# Side-chain changes in a minibinder against a PRELI/MSF1 domain

Target, a PRELI/MSF1 domain-containing protein from Didymosphaeriaceae: MKIFQQNTEFDYSWEEVSTSNWQKYGPWNESCKHVIAVDTLSRTVDPSTGILRTERLITCHQSAPKWVLSLLGGQDTSLVYETSYVDPSQRCVTLSSMNMTWSDLLNVRETCVYSPSSKDPKGKTQFQQRAEITALCGGWAKIRNKLEEVTVERFQQNAAKGREGFEAVLEMSRRAFREQREANSPILRQAKF

Starting design, a 63-residue minibinder: MLIEEAEKDKDFEEAYEALEKGDYKKFQRKAEEILDKIESPEEMILLILLLIKFQDIQDRKRR

Co-folded model of the target and the binder:
């Protein structure tokens, strides 16, 4: 097992981040271009805490030559399971995900936490990312170690790219909110998707 | 998501073709070359699938 960890900040309030998080799989996020479906499996609010729990199944398209598809049994998609918690009392968003596709060869469990920055809680959001990476393929310790190594390297290489993609979503949401307030229309004060 | 680079597609394809033709010496050489160049988890998974196919072929030859 190998671990990837990173902490960073967004120059956006927790309210902005928590509102826009469910939009990150939309067409405005450049890093999500190969996502072809996001299915909400459940959405519940705990009445005693106010915590919103959402389960999602995320489907990504895989582009591959015919001979590769033959090895995959014709499978041209990959699946990620995500659980999210929005805690309004602690002002904390937690997302946990794992791969469903190829989980007998590689298990990746990711946890992301968004909370107000201790340095500027009104204007900035702290982002904590942790991934646990376990190769499960049998018989080849060198191959297992290499699979874990390149997966950790993928998280390291893509950390800034994933942040940029979500910042684009956040900036679009911020601009839309400003335009709604400047238009001074009560009808447009309701939340957008 | 599994293979996005054309050059690496050729290396994997050559390894796959070697397996189908029964050229196991060539397959093993190509597999080692691929392993040395791998930069992504998708490429590793594809190589593992090829190694499983090779092992299945070798196990059948023992029967």
């Amino acid at each position: 097992m190998k671990i990837f960890q990173q902490n960073t900040e967004f120059d956006y309030s927790w309210e902005e981040v928590s509102t826009s998080n469910w939009q990150k799989y939309g067409p405005w996020n450049e890093s999500c271009k190969h996502v072809i479906a996001v299915d909400t499996l459940s959405r519940t609010v705990d009445p005693s805490t106010g915590i919103l729990r959402t389960e999602r199944l995320i489907t990504c398209h895989q582009s591959a030559p015919k001979w590769v598809l033959s090895l995959l049994g014709g499978q041209d998609t990959s699946l990620v399971y995500e659980t999210s918690y929005v805690d309004p009392s602690q002002r904390c968003v937690t997302l946990s995900s794992m791969n469903m596709t190829w989980s007998d060869l590689l298990n990746v469990r990711e946890t992301c936490v968004y909370s107000p920055s201790s340095k500027d809680p009104k204007g900035k959001t702290q982002f904590q990312q942790r991934a646990e990476i376990t190769a499960l393929c049998g018989g080849w310790a060198k191959i297992r170690n290499k699979l874990e190594e390149v997966t950790v390297e993928r998280f390291q290489q893509n950390a800034a790219k994933g942040r940029e993609g979500f910042e684009a979503v956040l900036e679009m949401s911020r601009r839309a909110f400003r335009e709604q307030r400047e238009a001074n229309s009560p009808i447009l004060r309701q939340a957008k998707f | 998501m599994l293979i996005e680079e054309a050059e690496k597609d050729k290396d994997f394809e050559e390894a796959y073709e070697a397996l189908e033709k029964g050229d196991y010496k060539k397959f093993q050489r190509k597999a080692e070359e691929i392993l040395d160049k791998i930069e992504s988890p998708e490429e590793m998974i594809l190589l593992i699938l090829l190694l499983i196919k090779f092992q299945d072929i070798q196990d059948r030859k023992r029967r």

The site is largely hydrophobic. It includes a target helix bearing W67, V68 and L71, a helical face running from K142 to R154, and the loop residues W102, L105, C137 and W140. In the starting design, binder helix 3 spans these regions, with P41 and E42 beside target R154 and, further along, L51 and I52 against target W140. Binder helix 1 sets F12, E13 and Y16 against target W67, and helix 2 brings L35 to target I143.

All binding outcomes here are computed from predicted structures, and nothing is measured. Each round alters the incumbent, the best design so far, and is compared with it.

## The target face around I143 and K146

Round 1 makes the changes L35->I/L51->M, and predicted affinity stays about the same. In binder helix 2, isoleucine meets target I143 as leucine does. In helix 3, M51 keeps the contact with target W140 and also reaches I143. Elsewhere, the backbone of binder I38 gains a hydrogen bond to target K146, and binder L46 meets target W67. Both changes preserve hydrophobic character and approximate size, which may be why the pair is tolerated, but the added contacts bring no clear benefit. The starting design remains the incumbent.

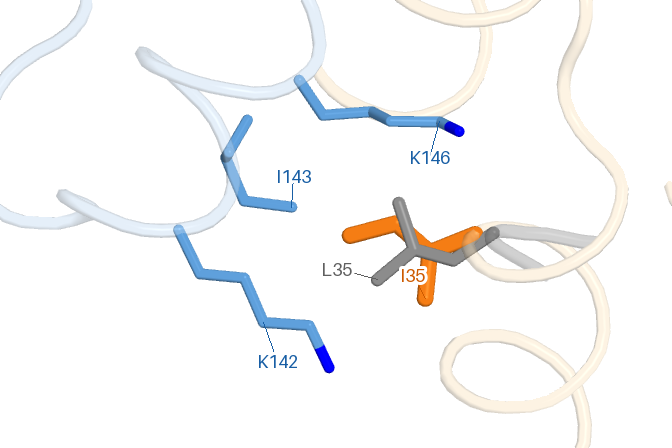
L35->I is shown with target K142, I143 and K146, with the old side chain in gray, the new one in orange and target residues in blue. Only one of the repeated predictions is pictured each time, with dashes for its possible hydrogen bonds; the text counts only contacts that most of the models share.

With F12->Y/L35->M in round 2, predicted affinity falls. Binder Y12 still lies against target W67, while M35 extends beyond target I143 to K142 and K146. Binder I38 and L49 also gain contacts, with target K146 and L72 respectively. This broader interface does not explain the decline. The added hydroxyl or the flexibility of methionine could carry a cost, but their effects cannot be separated, and neither change is kept.

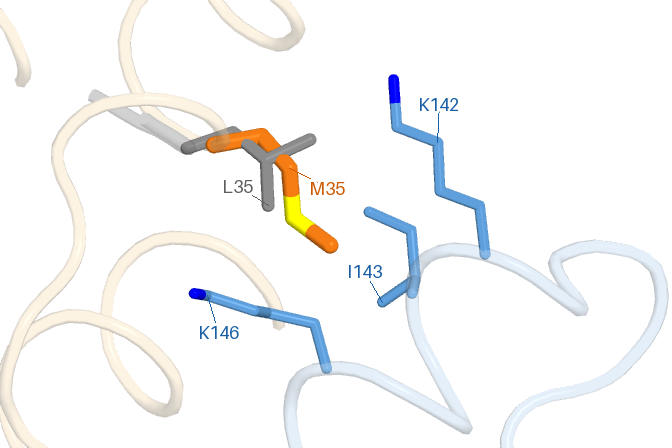
L35->M is shown beside target K142, I143 and K146.

Round 3 introduces I38->V, and predicted affinity increases. In the loop between binder helices 2 and 3, isoleucine only grazes target K146 and V150, whereas the smaller valine settles against K146, whose long aliphatic stem can accommodate a nonpolar neighbor. At the binder's N-terminus, L2 gains a backbone-to-backbone hydrogen bond with target S63 and a contact with A64. The shorter side chain may let the binder seat itself a little differently. V38 is carried forward.

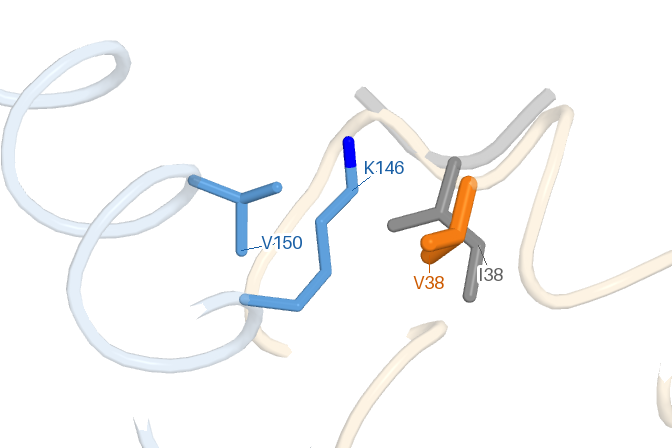
I38->V is shown with target K146 and V150.

## Target S63, R154 and the start of binder helix 3

The M1->K variant of round 4 is expected to be a weaker binder. In the incumbent, M1 rests against target S63 and forms a backbone hydrogen bond to it. Lysine finds no stable partner, and neighboring L2 loses its hold on target S63 and A64. A charged side chain that favors solvent plausibly draws the terminus away from this target loop. M1 is retained.

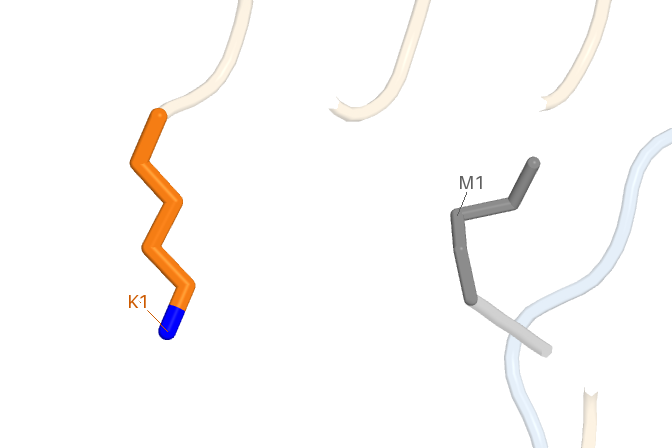
M1->K is shown with the old binder laid onto the new pose, with no target residue near enough to be drawn.

In round 5, E42->R makes predicted affinity fall sharply. The glutamate, near the start of binder helix 3, forms a salt bridge with target R154. Arginine instead donates a hydrogen bond to the backbone of target S63, while binder M1 and L2 lose contacts in the target's S63–A64 segment. The charge reversal probably costs twice, by removing an attraction to R154 and by disturbing the binder's N-terminus. The change is discarded.

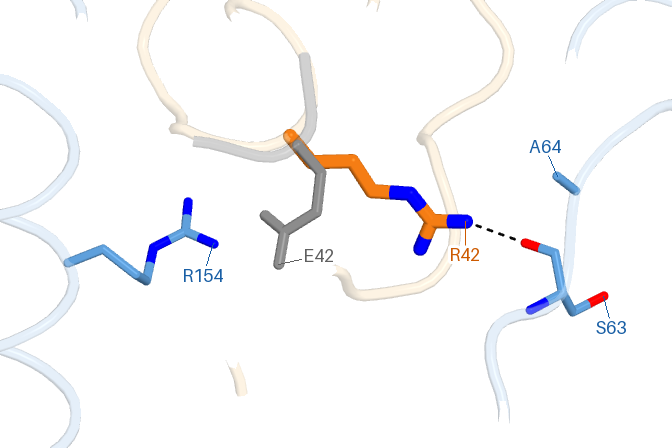
E42->R is shown among target S63, A64 and R154.

Round 6 tests S40->T and leaves predicted affinity essentially unchanged. In the binder loop just before helix 3, serine and threonine both make only glancing contact with target V150 and R154. Binder L51 gains a contact with target I143, while V38 loses its contact with target K146. The extra methyl group appears to offer little at this edge, and the incumbent stands.

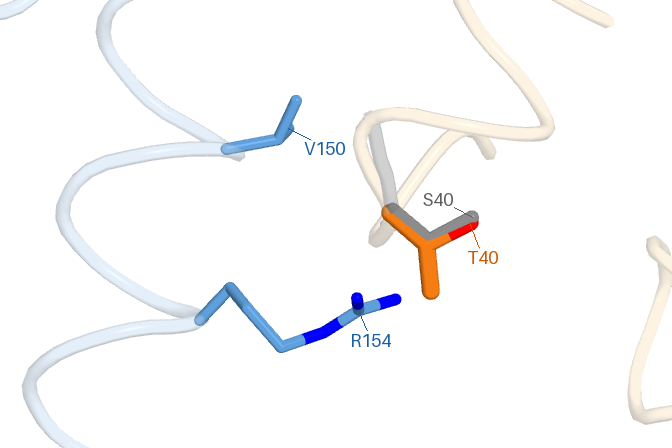
S40->T is shown next to target V150 and R154.

Round 7 brings L46->V, and predicted affinity rises. Leucine in binder helix 3 presses against target V68, whereas valine only skims W67, V68 and L71. Binder L51 gains target I143, and binder M44 loses target V150. The contacts alone do not account for the gain, although less bulk at position 46 may let the rest of the helix fit more comfortably. V46 joins V38 in the incumbent.

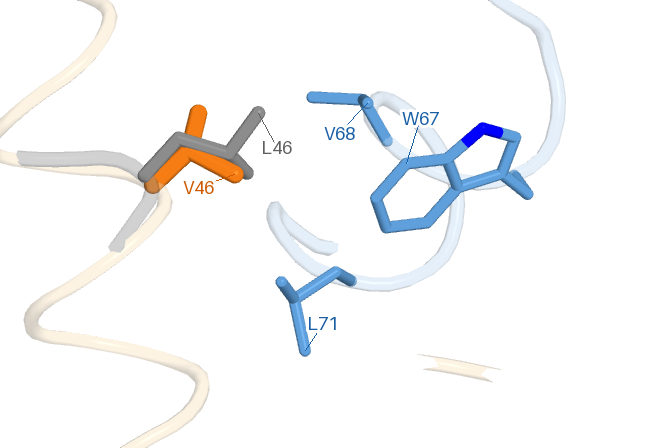
L46->V is shown facing target W67, V68 and L71.

The round 8 design, carrying P41->K, is expected to be a much weaker binder. Proline at the start of binder helix 3 nestles against target V150, T151 and R154, while lysine contacts L106 and T151. The salt bridge from binder E42 to target R154 disappears, and R154 instead engages binder E4 and the backbone of E39. Neither these interactions nor a new contact between binder L2 and target Q62 makes up the loss. The compact, rigid proline ring may both fit this surface and help position E42, so its replacement is plausibly disruptive. P41 stays.

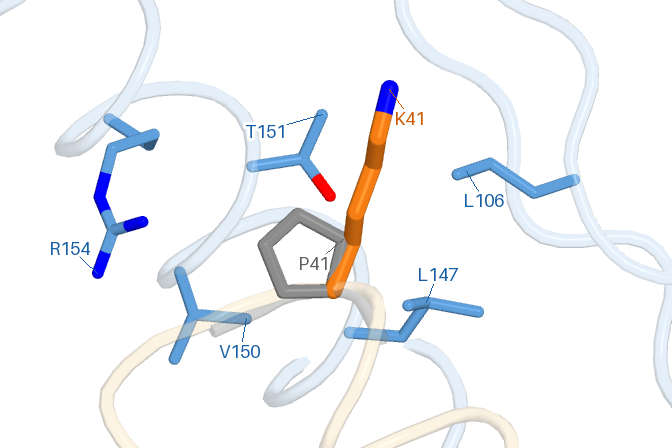
P41->K is shown with target L106, L147, V150, T151 and R154.

Round 9 applies S40->T to the incumbent that now contains V46, and predicted affinity holds steady. Threonine, like serine, stays at the fringe of target V150 and R154. Binder M1 no longer rests against target S63, nor V38 against target K146, without evident cost. The change is not adopted.

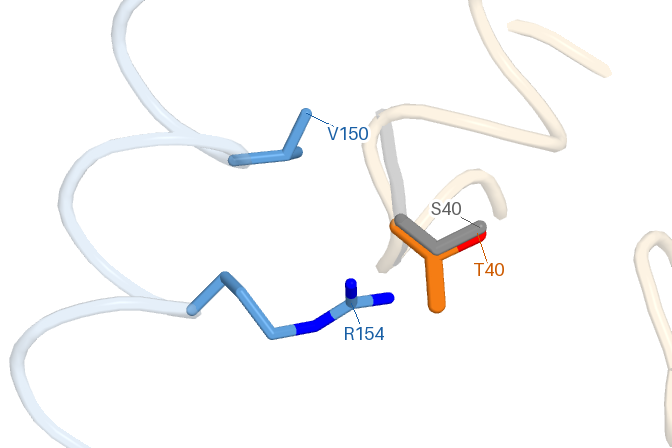
S40->T is shown alongside target V150 and R154.

## Along binder helix 3

After K53->R in round 10, predicted affinity is much the same. Lysine at this helix 3 position has no consistent target partner, and arginine merely brushes target L71. The exchange preserves a positive charge at the margin of the interface, which likely explains its neutrality. The incumbent keeps K53.

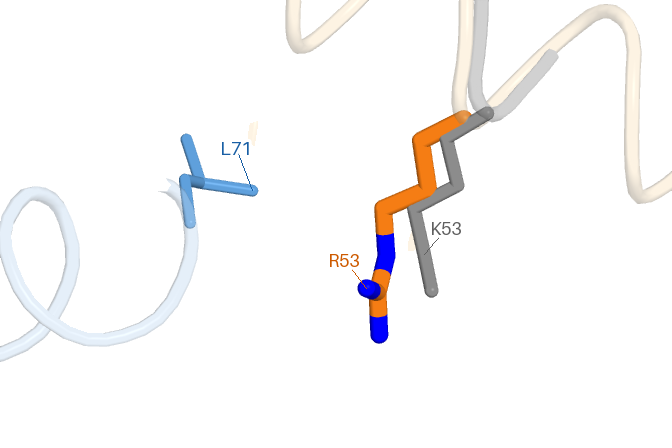
K53->R is shown near target L71.

Round 11 combines E42->F/L51->G, and predicted affinity decreases. Binder F42 trades the salt bridge with target R154 for contacts with Q62, A64, V68 and L72. Binder G51, lacking a side chain, gives up target W140 and I143, and glycine also tends to destabilize helices. Binder L2 loses target S63 and A64, while M44 loses target I143 and gains V150. Either change could be responsible, and the new aromatic contacts apparently cannot offset the combined losses. Both are dropped.

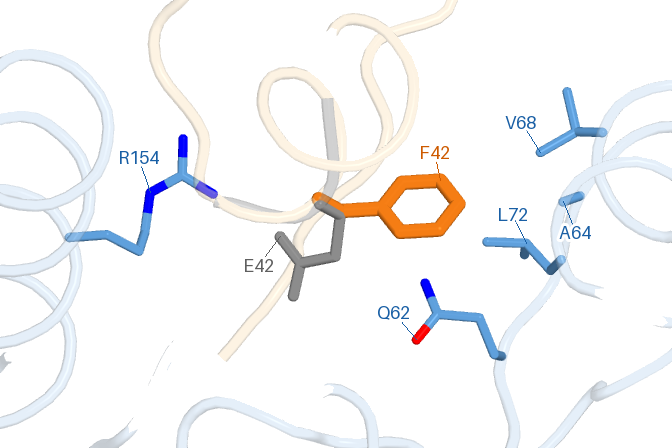
E42->F is shown with target Q62, A64, V68, L72 and R154.

In round 12, S40->P/P41->S produces a large decrease in predicted affinity. The pair effectively moves the binder's proline back into the loop, where P40 meets target E153. S41 only lightly touches target V150 and R154, where the original ring fits closely. The pose shifts: binder I45 gains target V150 and T151, and V46 gains target A64, but M1 and L2 lose contacts at the target's S63–A64 segment. Together with round 8, this suggests that proline matters specifically at position 41, although P40 may impose its own penalty. The incumbent is unchanged.

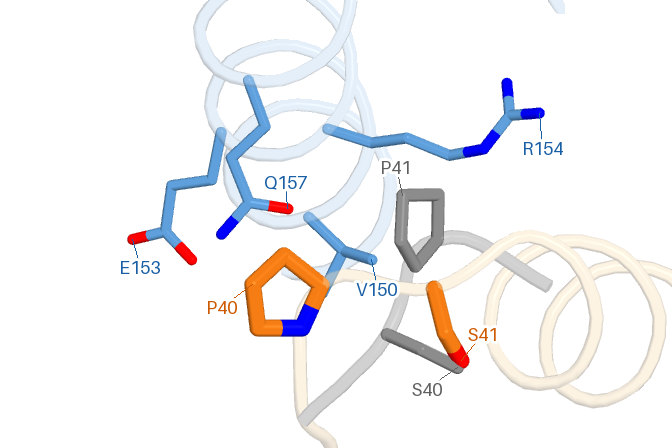
S40->P/P41->S is shown with target V150, E153, R154 and Q157, with the old binder laid onto the new pose.

## The binder's flanking helices and loop

The D9->L/L35->F variant of round 13 is expected to be a stronger binder. In binder helix 1, aspartate hardly reaches target P65 and W67, whereas leucine sits against the nonpolar ring of P65. In helix 2, F35 contacts target K142, I143 and K146, as L35 does in the incumbent, but offers a broader surface to the isoleucine and the lysine stems. Binder M1 gains a backbone hydrogen bond to target S63 and L2 gains target Q62 and W102, while V38 loses target K146. Better hydrophobic coverage is a plausible cause, though neither change is tested alone. Both are carried forward.

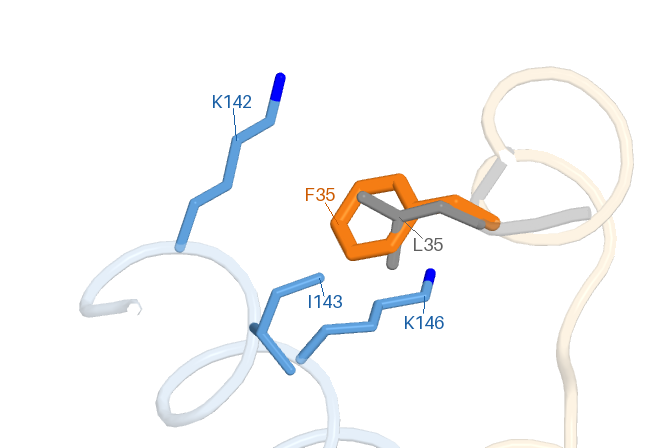
L35->F is shown against target K142, I143 and K146.

Round 14 makes S40->T in this new incumbent, with no appreciable shift in predicted affinity. Either binder residue just grazes target V150 and R154, and no other contacts change. As in rounds 6 and 9, the position seems indifferent to the added methyl group. S40 remains.

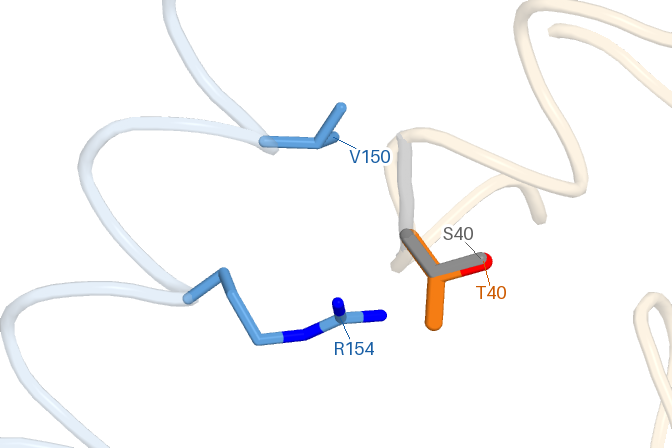
S40->T is shown with target V150 and R154.

With F12->Q in round 15, predicted affinity falls. Glutamine in binder helix 1 still touches target W67, but a polar amide is probably a poorer partner for the indole than a phenyl ring. The N-terminus also rearranges: binder M1 and L2 lose their hydrogen bonds to target S63, I3 pairs with that backbone instead, and E4 forms a hydrogen bond to target H34. The loss may therefore arise at either location. F12 is kept.

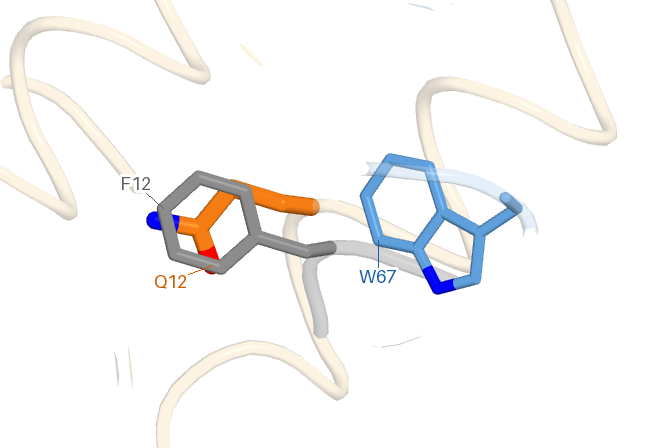
F12->Q is shown beside target W67.

## The whole interface

The best design overall comes from round 13 and carries D9->L/L35->F/I38->V/L46->V. Its predicted affinity is far higher than that of the starting design, and its interface is modelled with confidence.

Final design: MLIEEAEKLKDFEEAYEALEKGDYKKFQRKAEEIFDKVESPEEMIVLILLLIKFQDIQDRKRR

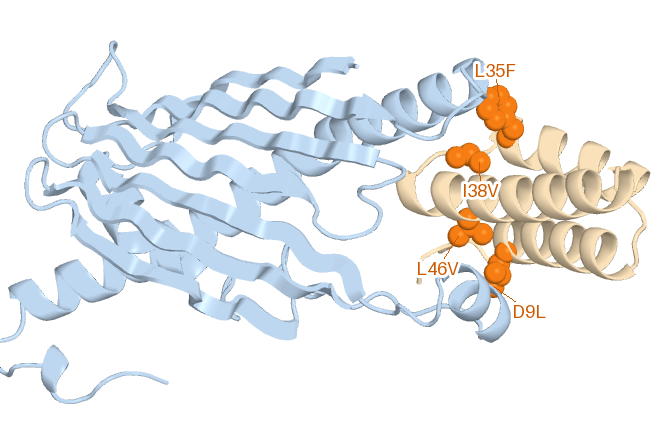
The final complex is shown with the target in pale blue, the binder in pale orange and the side chains that differ from the start as orange spheres.

The predictions favor a binder built around a hydrophobic helix 3. Its M44, I45 and I48 cover the target region around W102, L105, I143 and L147, its L49 and L50 meet target L71 and nearby residues, and its L51 and I52 lie against target W140. Most of these roles are inferred from the structures alone. At the start of that helix, the predictions favor a rigid P41 against target V150, T151 and R154, and an acidic E42 paired with R154.

Around this core, they favor a nonpolar binder N-terminus, M1 and L2, hydrogen-bonded through its backbone to target S63, and phenylalanine at binder position 12 against target W67. Valine is preferred to the larger original residues at binder positions 38 and 46. Binder L9 at target P65 and F35 at target I143 are supported as a pair, while binder positions 40 and 53 tolerate the conservative changes tried.

The predictions disfavor positive charge at binder positions 1, 41 and 42, a polar amide at 12, moving the proline from 41 to 40, and giving up the salt bridge together with the L51 side chain. Additional contacts do not by themselves raise predicted affinity, which seems to depend more on matching each side chain's size and chemistry to its patch of the target.